# Fitting a nanobody to a PIN domain nuclease

This site on a PIN domain nuclease from Pantoea poses a mixed chemical problem. Nonpolar side chains lie beside polar ones and exposed backbone, so a binder must cover greasy surface while finding partners for the polar groups it buries.

Target sequence: MTSPVRTRNIFNRYLLDTHYLIWACADSKRLPQACFDLIVDPLNELYFSAASIHEIAIKFALGKPHFTVDPEEILRGLLANGYNELPISSHHTVSLKRLPRDMHGDPFDRLIVAQANMEALTLITDDEKIIRYCSDYIPIKTF

Starting nanobody: EVQLVESGGGLVQAGGSLRLSCVASGINISGRGMAWYRQPPGNERDWVATIPFKSTHYADSVKGRFTVSRDNAKNTLYLQMNSLEPEDTATYYCWDRAARIWGQGTLVTVSS

In silico complex, binder last:
Amino acid sequence: MTSPVRTRNIFNRYLLDTHYLIWACADSKRLPQACFDLIVDPLNELYFSAASIHEIAIKFALGKPHFTVDPEEILRGLLANGYNELPISSHHTVSLKRLPRDMHGDPFDRLIVAQANMEALTLITDDEKIIRYCSDYIPIKTF
Amino acid sequence: EVQLVESGGGLVQAGGSLRLSCVASGINISGRGMAWYRQPPGNERDWVATIPFKSTHYADSVKGRFTVSRDNAKNTLYLQMNSLEPEDTATYYCWDRAARIWGQGTLVTVSS
């Protein structure tokens, strides 16, 4: 029995959750090394959701202590660094009804999971609820 | 059309220094995620340094010896290489992630 042949140039398409996007843009020292290695690999395609920008904008507008992340600066940086934007469609929204039964709560996380499923993306997240309830629903990469 | 052109490579003695340049055309490099990679003879292309949003990052093998920077007025990315070692011998490539464009490369040879 022979081992399968591996190719060096396998592409992966990753959607970063809001937490990882903020780290990548504003506090890259907090990125796990393995995540950073994934981000710098020129063959990987990186995505962010408009839902994450929406979440950042809400938190910024509320003026919460310790949240100084500017949504316009984040968006500009993501685009300048080659991240692909996922706009939110009505089909993404409708697909929320198909999420795993126990995946409820944070509306931004739910939409991001739905988008990862519909767009065939691997979600980068360390959220325990997403990992626990969505690992059979979408590919998840955690660090 | 986006182009990246590297220069500044050459032959240098171990312990020496070189500065590589990557001149960009067709894009404004200000604020863009750009990087240096290197390909040693007979080996795969390895990451060296990245200058993304606001901070710079370096591969462990070059930390403290190499510095990436940019001059927006000249639309040029630099790699300052100090304390060069024979293991640094490689073709060095400039990369712009948003355009997904490589330069042609510049050869650095470090002799012992």
């Amino acid at each position: 029995m022979t081992s399968p042949v591996r190719t060096r140039n396998i592409f992966n398409r990753y959607l970063l959750d809001t937490h990882y996007l903020i780290w990548a843009c504003a506090d890259s020292k907090r990125l796990p090394q393995a995540c950073f290695d994934l981000i710098v690999d020129p063959l990987n395609e990186l995505y962010f959701s408009a839902a994450s920008i929406h979440e950042i904008a809400i938190k910024f507008a509320l003026g919460k202590p310790h949240f100084t992340v500017d949504p316009e600066e984040i968006l500009r940086g993501l685009l300048a660094n080659g991240y692909n934007e996922l706009p939110i469609s009505s089909h993404h929204t409708v697909s929320l009804k198909r999420l795993p039964r126990d995946m409820h709560g944070d509306p931004f996380d739910r939409l991001i999971v739905a988008q990862a499923n519909m767009e065939a993306l691997t979600l980068i997240t360390d959220d325990e609820k997403i990992i626990r309830y969505c690992s059979d629903y979408i590919p998840i990469k955690t660090f | 059309e986006v182009q990246l052109v590297e220069s500044g490579g050459g032959l240098v003695q171990a312990g020496g220094s070189l500065r590589l340049s990557c001149v960009a055309s067709g894009i404004n490099i200000s604020g863009r995620g750009m990087a240096w990679y290197r390909q040693p003879p007979g080996n795969e292309r390895d990451w060296v340094a990245t200058i993304p949003f606001k901070s710079t990052h370096y591969a462990d093998s070059v930390k403290g010896r190499f510095t990436v920077s940019r001059d927006n007025a000249k639309n040029t990315l630099y790699l300052q290489m100090n304390s060069l070692e024979p293991e640094d011998t490689a073709t060095y490539y400039c990369w712009d992630r948003a355009a997904r464009i490589w330069g042609q490369g510049t050869l650095v040879t470090v002799s012992s």

All structures and outcomes here are computed, and none is measured. Residues are numbered sequentially along each chain, without an antibody numbering scheme. Each candidate is compared with the parent sequence, the best design so far.

In the starting model, the nanobody's framework residues Tyr37, Trp47, Trp95 and Trp102 cover the target's Phe36, Val40 and Pro42. Its three binding loops, CDR1, CDR2 and CDR3, reach the surrounding surface.

## The loops around target Ala80 and Ser28

What does K54H + A98Q do to the strength of the complex? It is predicted to weaken it. In CDR2, Lys54 forms a salt bridge with target Glu73, whereas histidine only grazes target Cys25. In CDR3, Gln98 replaces alanine's faint contacts by bonding to the target's Leu79 backbone and resting against Ala80. The lost charge pair may outweigh that gain, but neither mutation is tested alone.

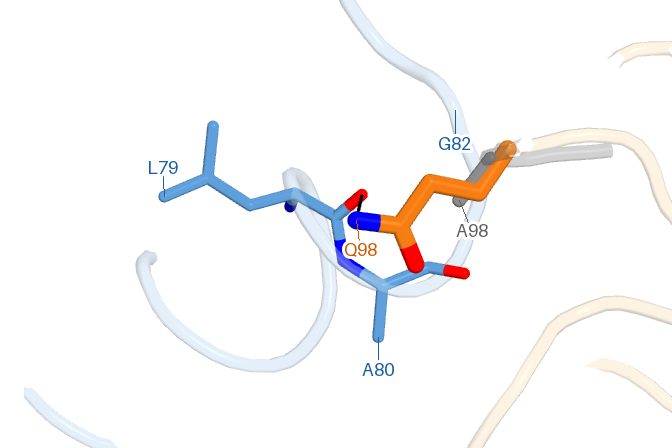
A98Q beside target Leu79, Ala80 and Gly82, with the old side chain gray, the new one orange and target residues blue. Only one of the repeated predictions is pictured each time, with dashes for its possible hydrogen bonds; the text counts only contacts that most of the models share.

Is binding better after G31E + F53Y + H57S? No, it is predicted to be far worse. In the parent sequence, Gly31 of CDR1 skims target Ala80 and Asn81, Phe53 nestles among target residues including Ala24 and Leu78, and His57 bonds to target Ser28. The candidate cannot be placed reliably, so contacts cannot show which change matters.

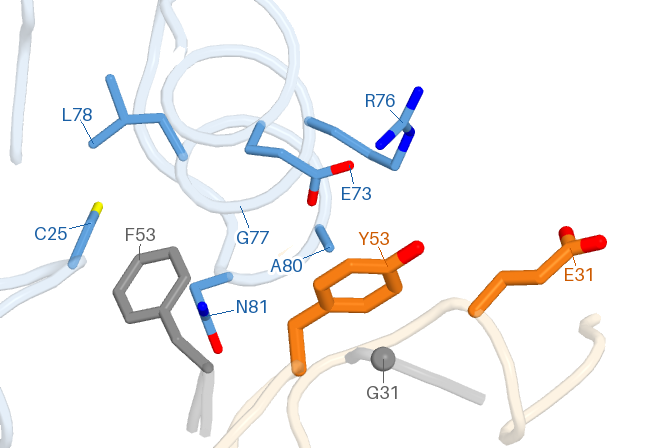
F53Y and G31E near target Cys25, Gly77, Leu78, Ala80 and Asn81.

Would R32H + H57R + R100K hurt the binder's grip? No, the predicted grip improves, and this becomes the parent sequence. In CDR2, Arg57 exchanges histidine's bond to target Ser28 for a salt bridge with target Asp27. In CDR3, Lys100 bonds to the target backbone at Gly82, where arginine reached Pro42. Position 32 of CDR1 stays in marginal contact. The whole binder also shifts, so no single mutation can take the credit.

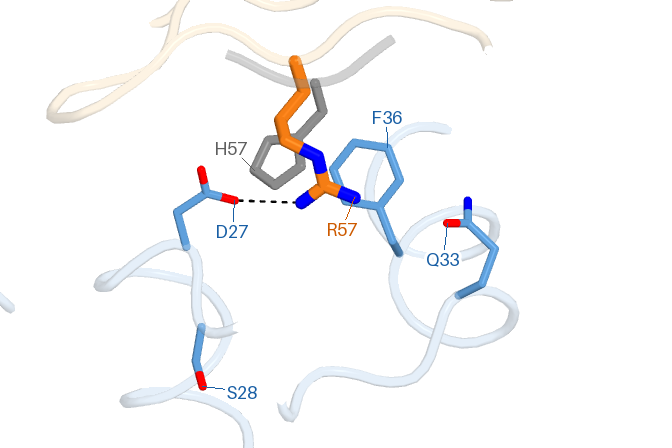
H57R with target Asp27, Ser28, Gln33 and Phe36.

Is H32Y + S55E + R97P better, worse or a tie? Far worse, by prediction. It replaces the lightly engaged His32 and removes two hydrogen-bonding side chains: Ser55, paired with target Asp27, and Arg97, paired with target Asn81. Glutamate might repel that aspartate and proline might distort CDR3, but there is no dependable model of the complex to check.

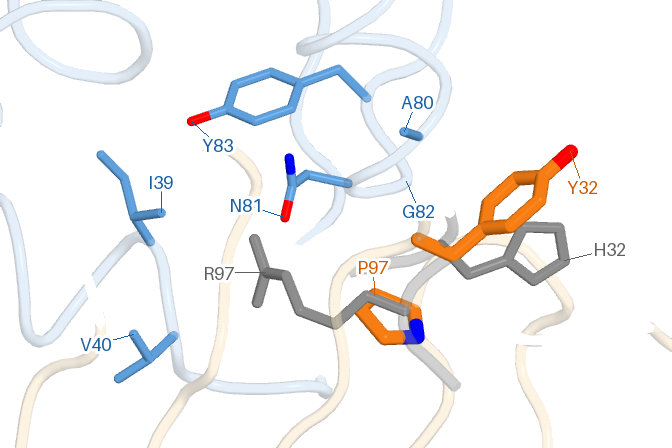
R97P and H32Y near target Ile39, Val40, Ala80 and Asn81.

Relative to the parent sequence, would G33I + R97Q be expected to raise or lower binding? Lower it, most likely by a lot. Gly33 of CDR1 lies close enough to target Ala80 for their backbones to hydrogen-bond, and a branched side chain may crowd that approach. Arg97 changes too, however, and the candidate's placement is uncertain.

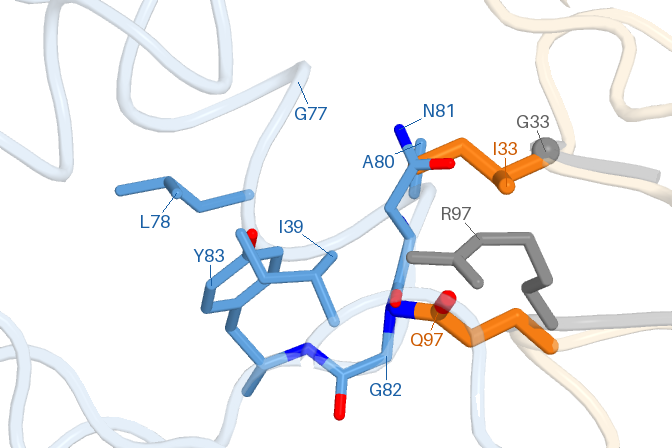
R97Q and G33I laid onto the parent's pose, near target Ile39, Ala80, Asn81 and Tyr83.

Does R57F + R97K make this a better binder? No, it is modelled as a worse one. Lys97 preserves arginine's contacts with target Asn81. Phe57 leans on target Ser28 and Phe36 but cannot form the salt bridge to target Asp27, which also loses its bond from binder Ser55. A new backbone bond from binder Pro52 to target Asn81 apparently does not compensate.

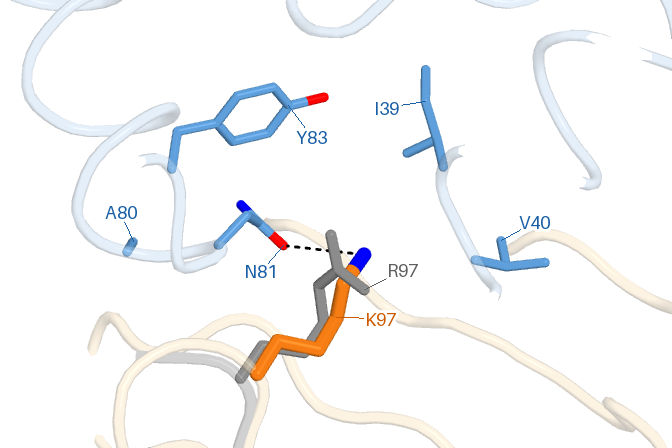
R97K among target Ile39, Val40, Asn81 and Tyr83.

## CDR2 and its neighbours

What does N28T + T50D do to the strength of the complex? It strengthens the modelled complex, and both mutations carry forward. Binder position 28, in CDR1, has no lasting target contact before or after, and position 50, in CDR2, only brushes target Val40 either way. Elsewhere, binder Pro52 gains a backbone bond to target Asn81, and Arg57 moves from target Asp27 to Ser28, while Ser55 also lets go of that aspartate. The benefit may be indirect, since the mutated residues' contacts do not explain it.

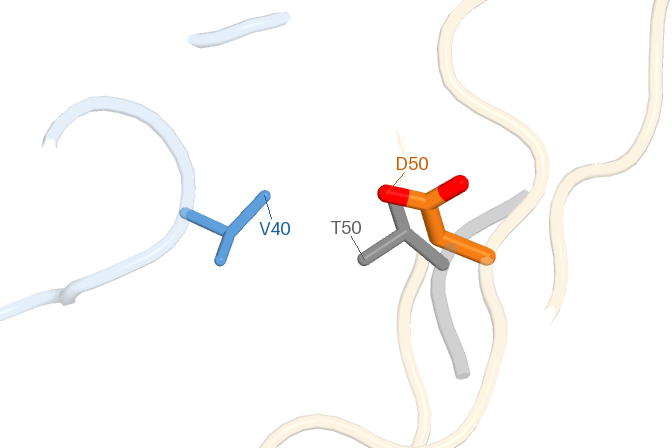
T50D beside target Val40.

Is binding better after H32R + R57H + K100R? No, predicted binding is much worse. With these starting residues restored, Arg32 remains peripheral, His57 still bonds to target Ser28, and Arg100 returns from target Gly82 to Pro42. Binder Pro52 loses its bond to target Asn81, and Ala98 its packing against target Ala80. The result again favors His32, Arg57 and Lys100 as a group.

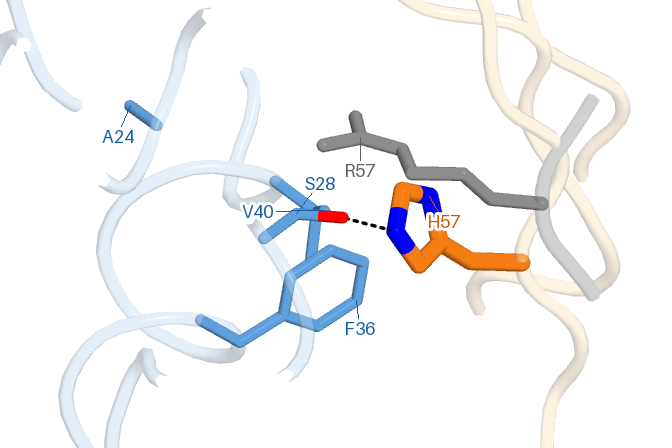
R57H with target Ala24, Ser28, Phe36 and Val40.

Would G33S + R57K hurt the binder's grip? Yes, it is expected to weaken it greatly. Ser33 keeps the backbone bond to target Ala80 and adds a bond to target Asn81, but binder Pro52 loses its own bond to that asparagine. Lys57 retains contact with target Phe36 without bonding to Ser28. A new hydrogen bond need not be a net gain.

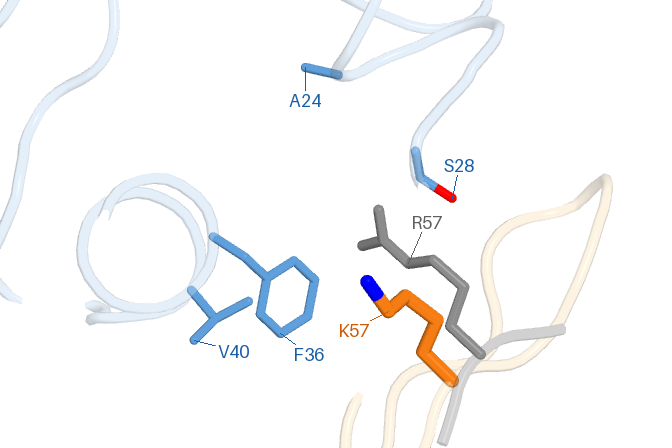
R57K facing target Ser28 and Phe36.

Does G33S + R57L count as better, worse or a tie? The prediction is far worse. Leucine cannot make arginine's side-chain bond to target Ser28, and serine adds bulk beside target Ala80. Either could contribute, but no trustworthy arrangement emerges to settle it.

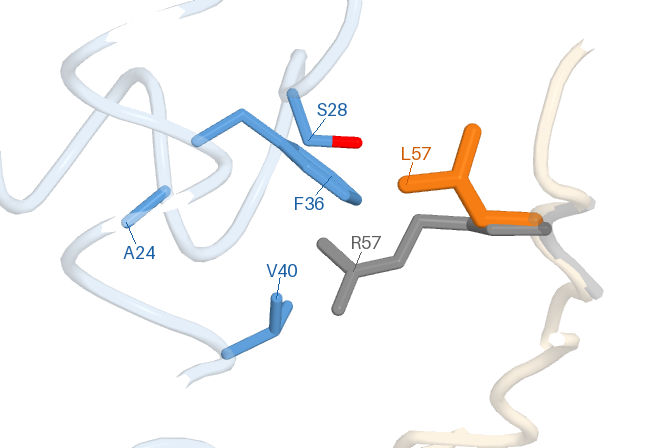
R57L laid onto the parent's pose, near target Ser28, Phe36 and Val40.

Would F53L be expected to raise or lower binding relative to the parent sequence? Raise it, most likely, so leucine is kept. Phe53 rests against target Arg76, whereas the smaller Leu53 only skims target Arg76, Gly77 and Ala80. The contacts offer no clear explanation, though leucine may be easier to accommodate beside this helix.

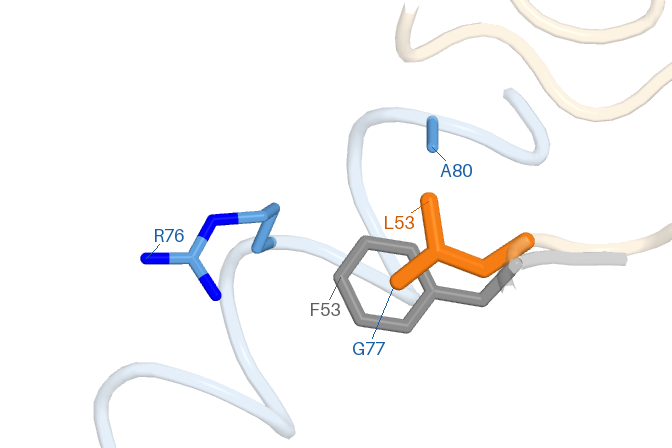
F53L beside target Arg76, Gly77 and Ala80.

## Along the target helices

Does H32R + A98R make this a better binder? No, a worse one is predicted. Position 32 grazes target Ala80 with either residue. Binder Ala98 now shares a backbone hydrogen bond with that alanine, and Arg98 keeps the packing but loses the bond. A small residue may suit this spot, consistent with the earlier glutamine candidate, although both carry a second mutation.

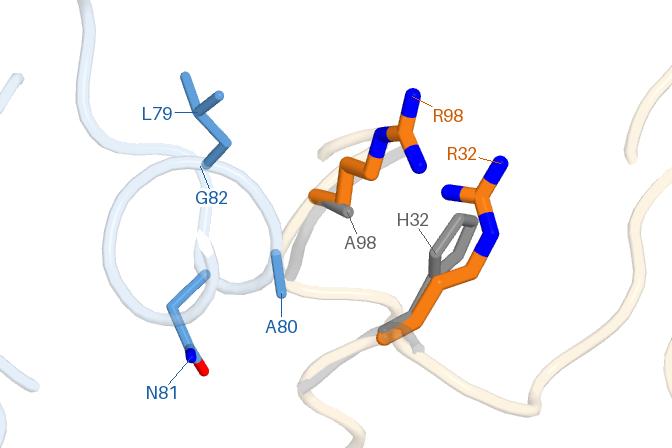
A98R and H32R around target Leu79, Ala80, Asn81 and Gly82.

What does R57S do to the strength of the complex? It weakens it in the prediction. Ser57 still touches target Phe36 but loses the bond to target Ser28, and extra packing by binder Leu53 and Arg97 does not rescue it. This lone mutation supports arginine at 57, plausibly for its combination of reach and hydrogen-bond donors.

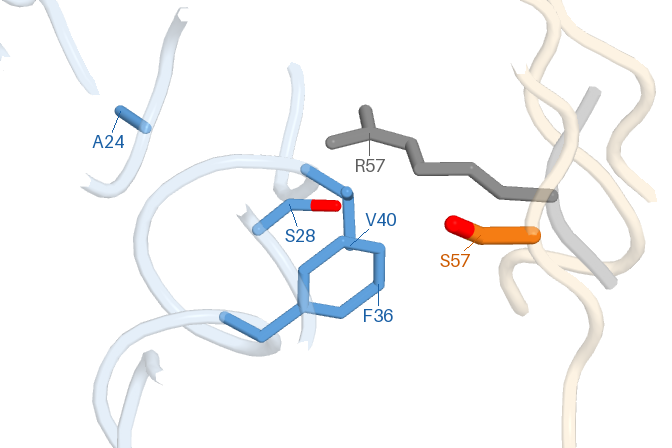
R57S near target Ala24, Ser28, Phe36 and Val40.

Is binding better after G33S + L53Y + R57K? No, computed binding is far worse. Tyr53 lies more fully against target Arg76 and Ala80 than leucine does, and Ser33 again engages target Asn81. Yet, as with G33S + R57K, binder positions 52 and 57 lose their bonds to target Asn81 and Ser28, respectively.

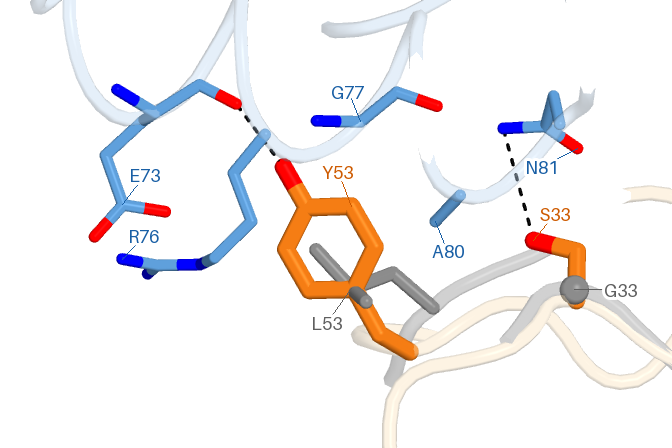
L53Y and G33S with target Arg76, Gly77, Ala80 and Asn81.

Would G33A hurt the binder's grip? Yes, the predicted loss is large. Adding just a methyl group where the binder's backbone meets target Ala80 leaves no reliable binding mode. This isolates Gly33 as important, probably because the close approach needs its small size or its backbone freedom.

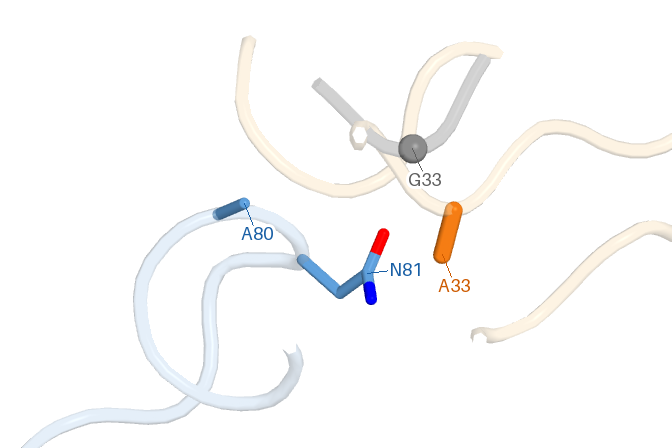
G33A beside target Ala80 and Asn81.

Is G33Q better, worse or a tie? It is predicted to be much worse. The binder sits differently, with Gln33 bonding to target Asn81 and Tyr83 in place of the backbone pairing with target Ala80. These bonds seem a poor substitute for the fit that glycine allows.

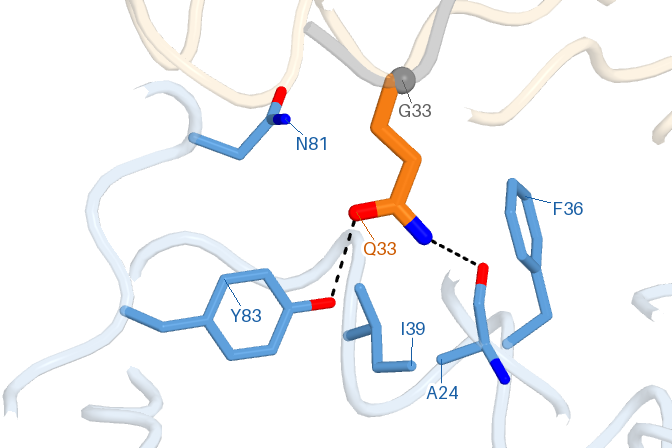
G33Q with the old binder laid onto the new pose, near target Phe36, Ile39, Asn81 and Tyr83.

Would G33F + K100Q be expected to raise or lower binding? Most likely lower it, and sharply. A bulky ring replaces glycine beside target Ala80, and glutamine replaces the lysine that bonds to target Gly82. The candidate has no convincing placement. The single mutations at 33 suggest that phenylalanine could suffice to explain this, leaving glutamine's effect unknown.

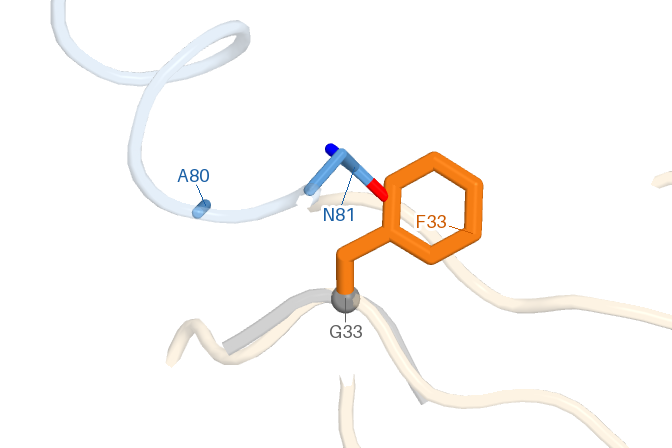
G33F laid onto the parent's pose, beside target Ala80 and Asn81.

## The whole interface

The best design carries N28T + R32H + T50D + F53L + H57R + R100K. It is predicted to bind far better than the starting nanobody, and its interface is modelled with confidence.

Final sequence: EVQLVESGGGLVQAGGSLRLSCVASGITISGHGMAWYRQPPGNERDWVADIPLKSTRYADSVKGRFTVSRDNAKNTLYLQMNSLEPEDTATYYCWDRAAKIWGQGTLVTVSS

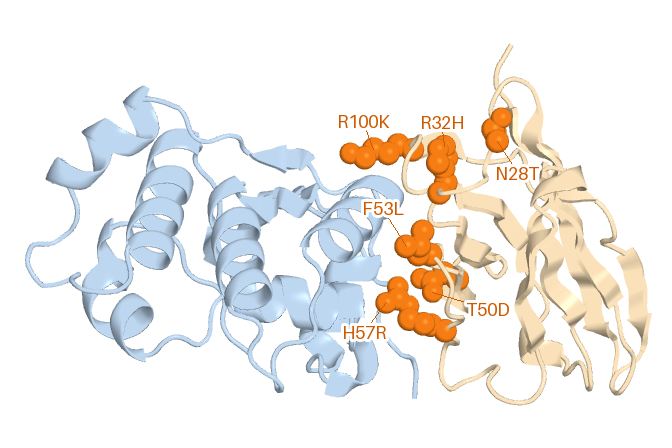
The final complex, with the target pale blue, the binder pale orange and side chains that differ from the start as orange spheres.

The predictions favor a close backbone fit around the target's Ala80, Asn81 and Gly82. Binder Gly33 and Ala98 pair with the Ala80 backbone, Pro52 bonds to Asn81 while Arg97 lies against it, and Lys100 reaches Gly82. The binder's aromatic Tyr37, Trp47, Trp95 and Trp102 cover the target's nonpolar Phe36, Val40 and Pro42, though no candidate tests alternatives to them.

The clearest predicted preferences in the binder are glycine at 33, arginine at 57 to span target Ser28 and Phe36, and leucine over phenylalanine at 53. Thr28, His32, Asp50, Arg97, Ala98 and Lys100 have support only from combined mutations. The predictions argue against adding a side chain at 33, shortening the one at 57 and, more tentatively, adding bulk at 98, even when the replacement brings new contacts.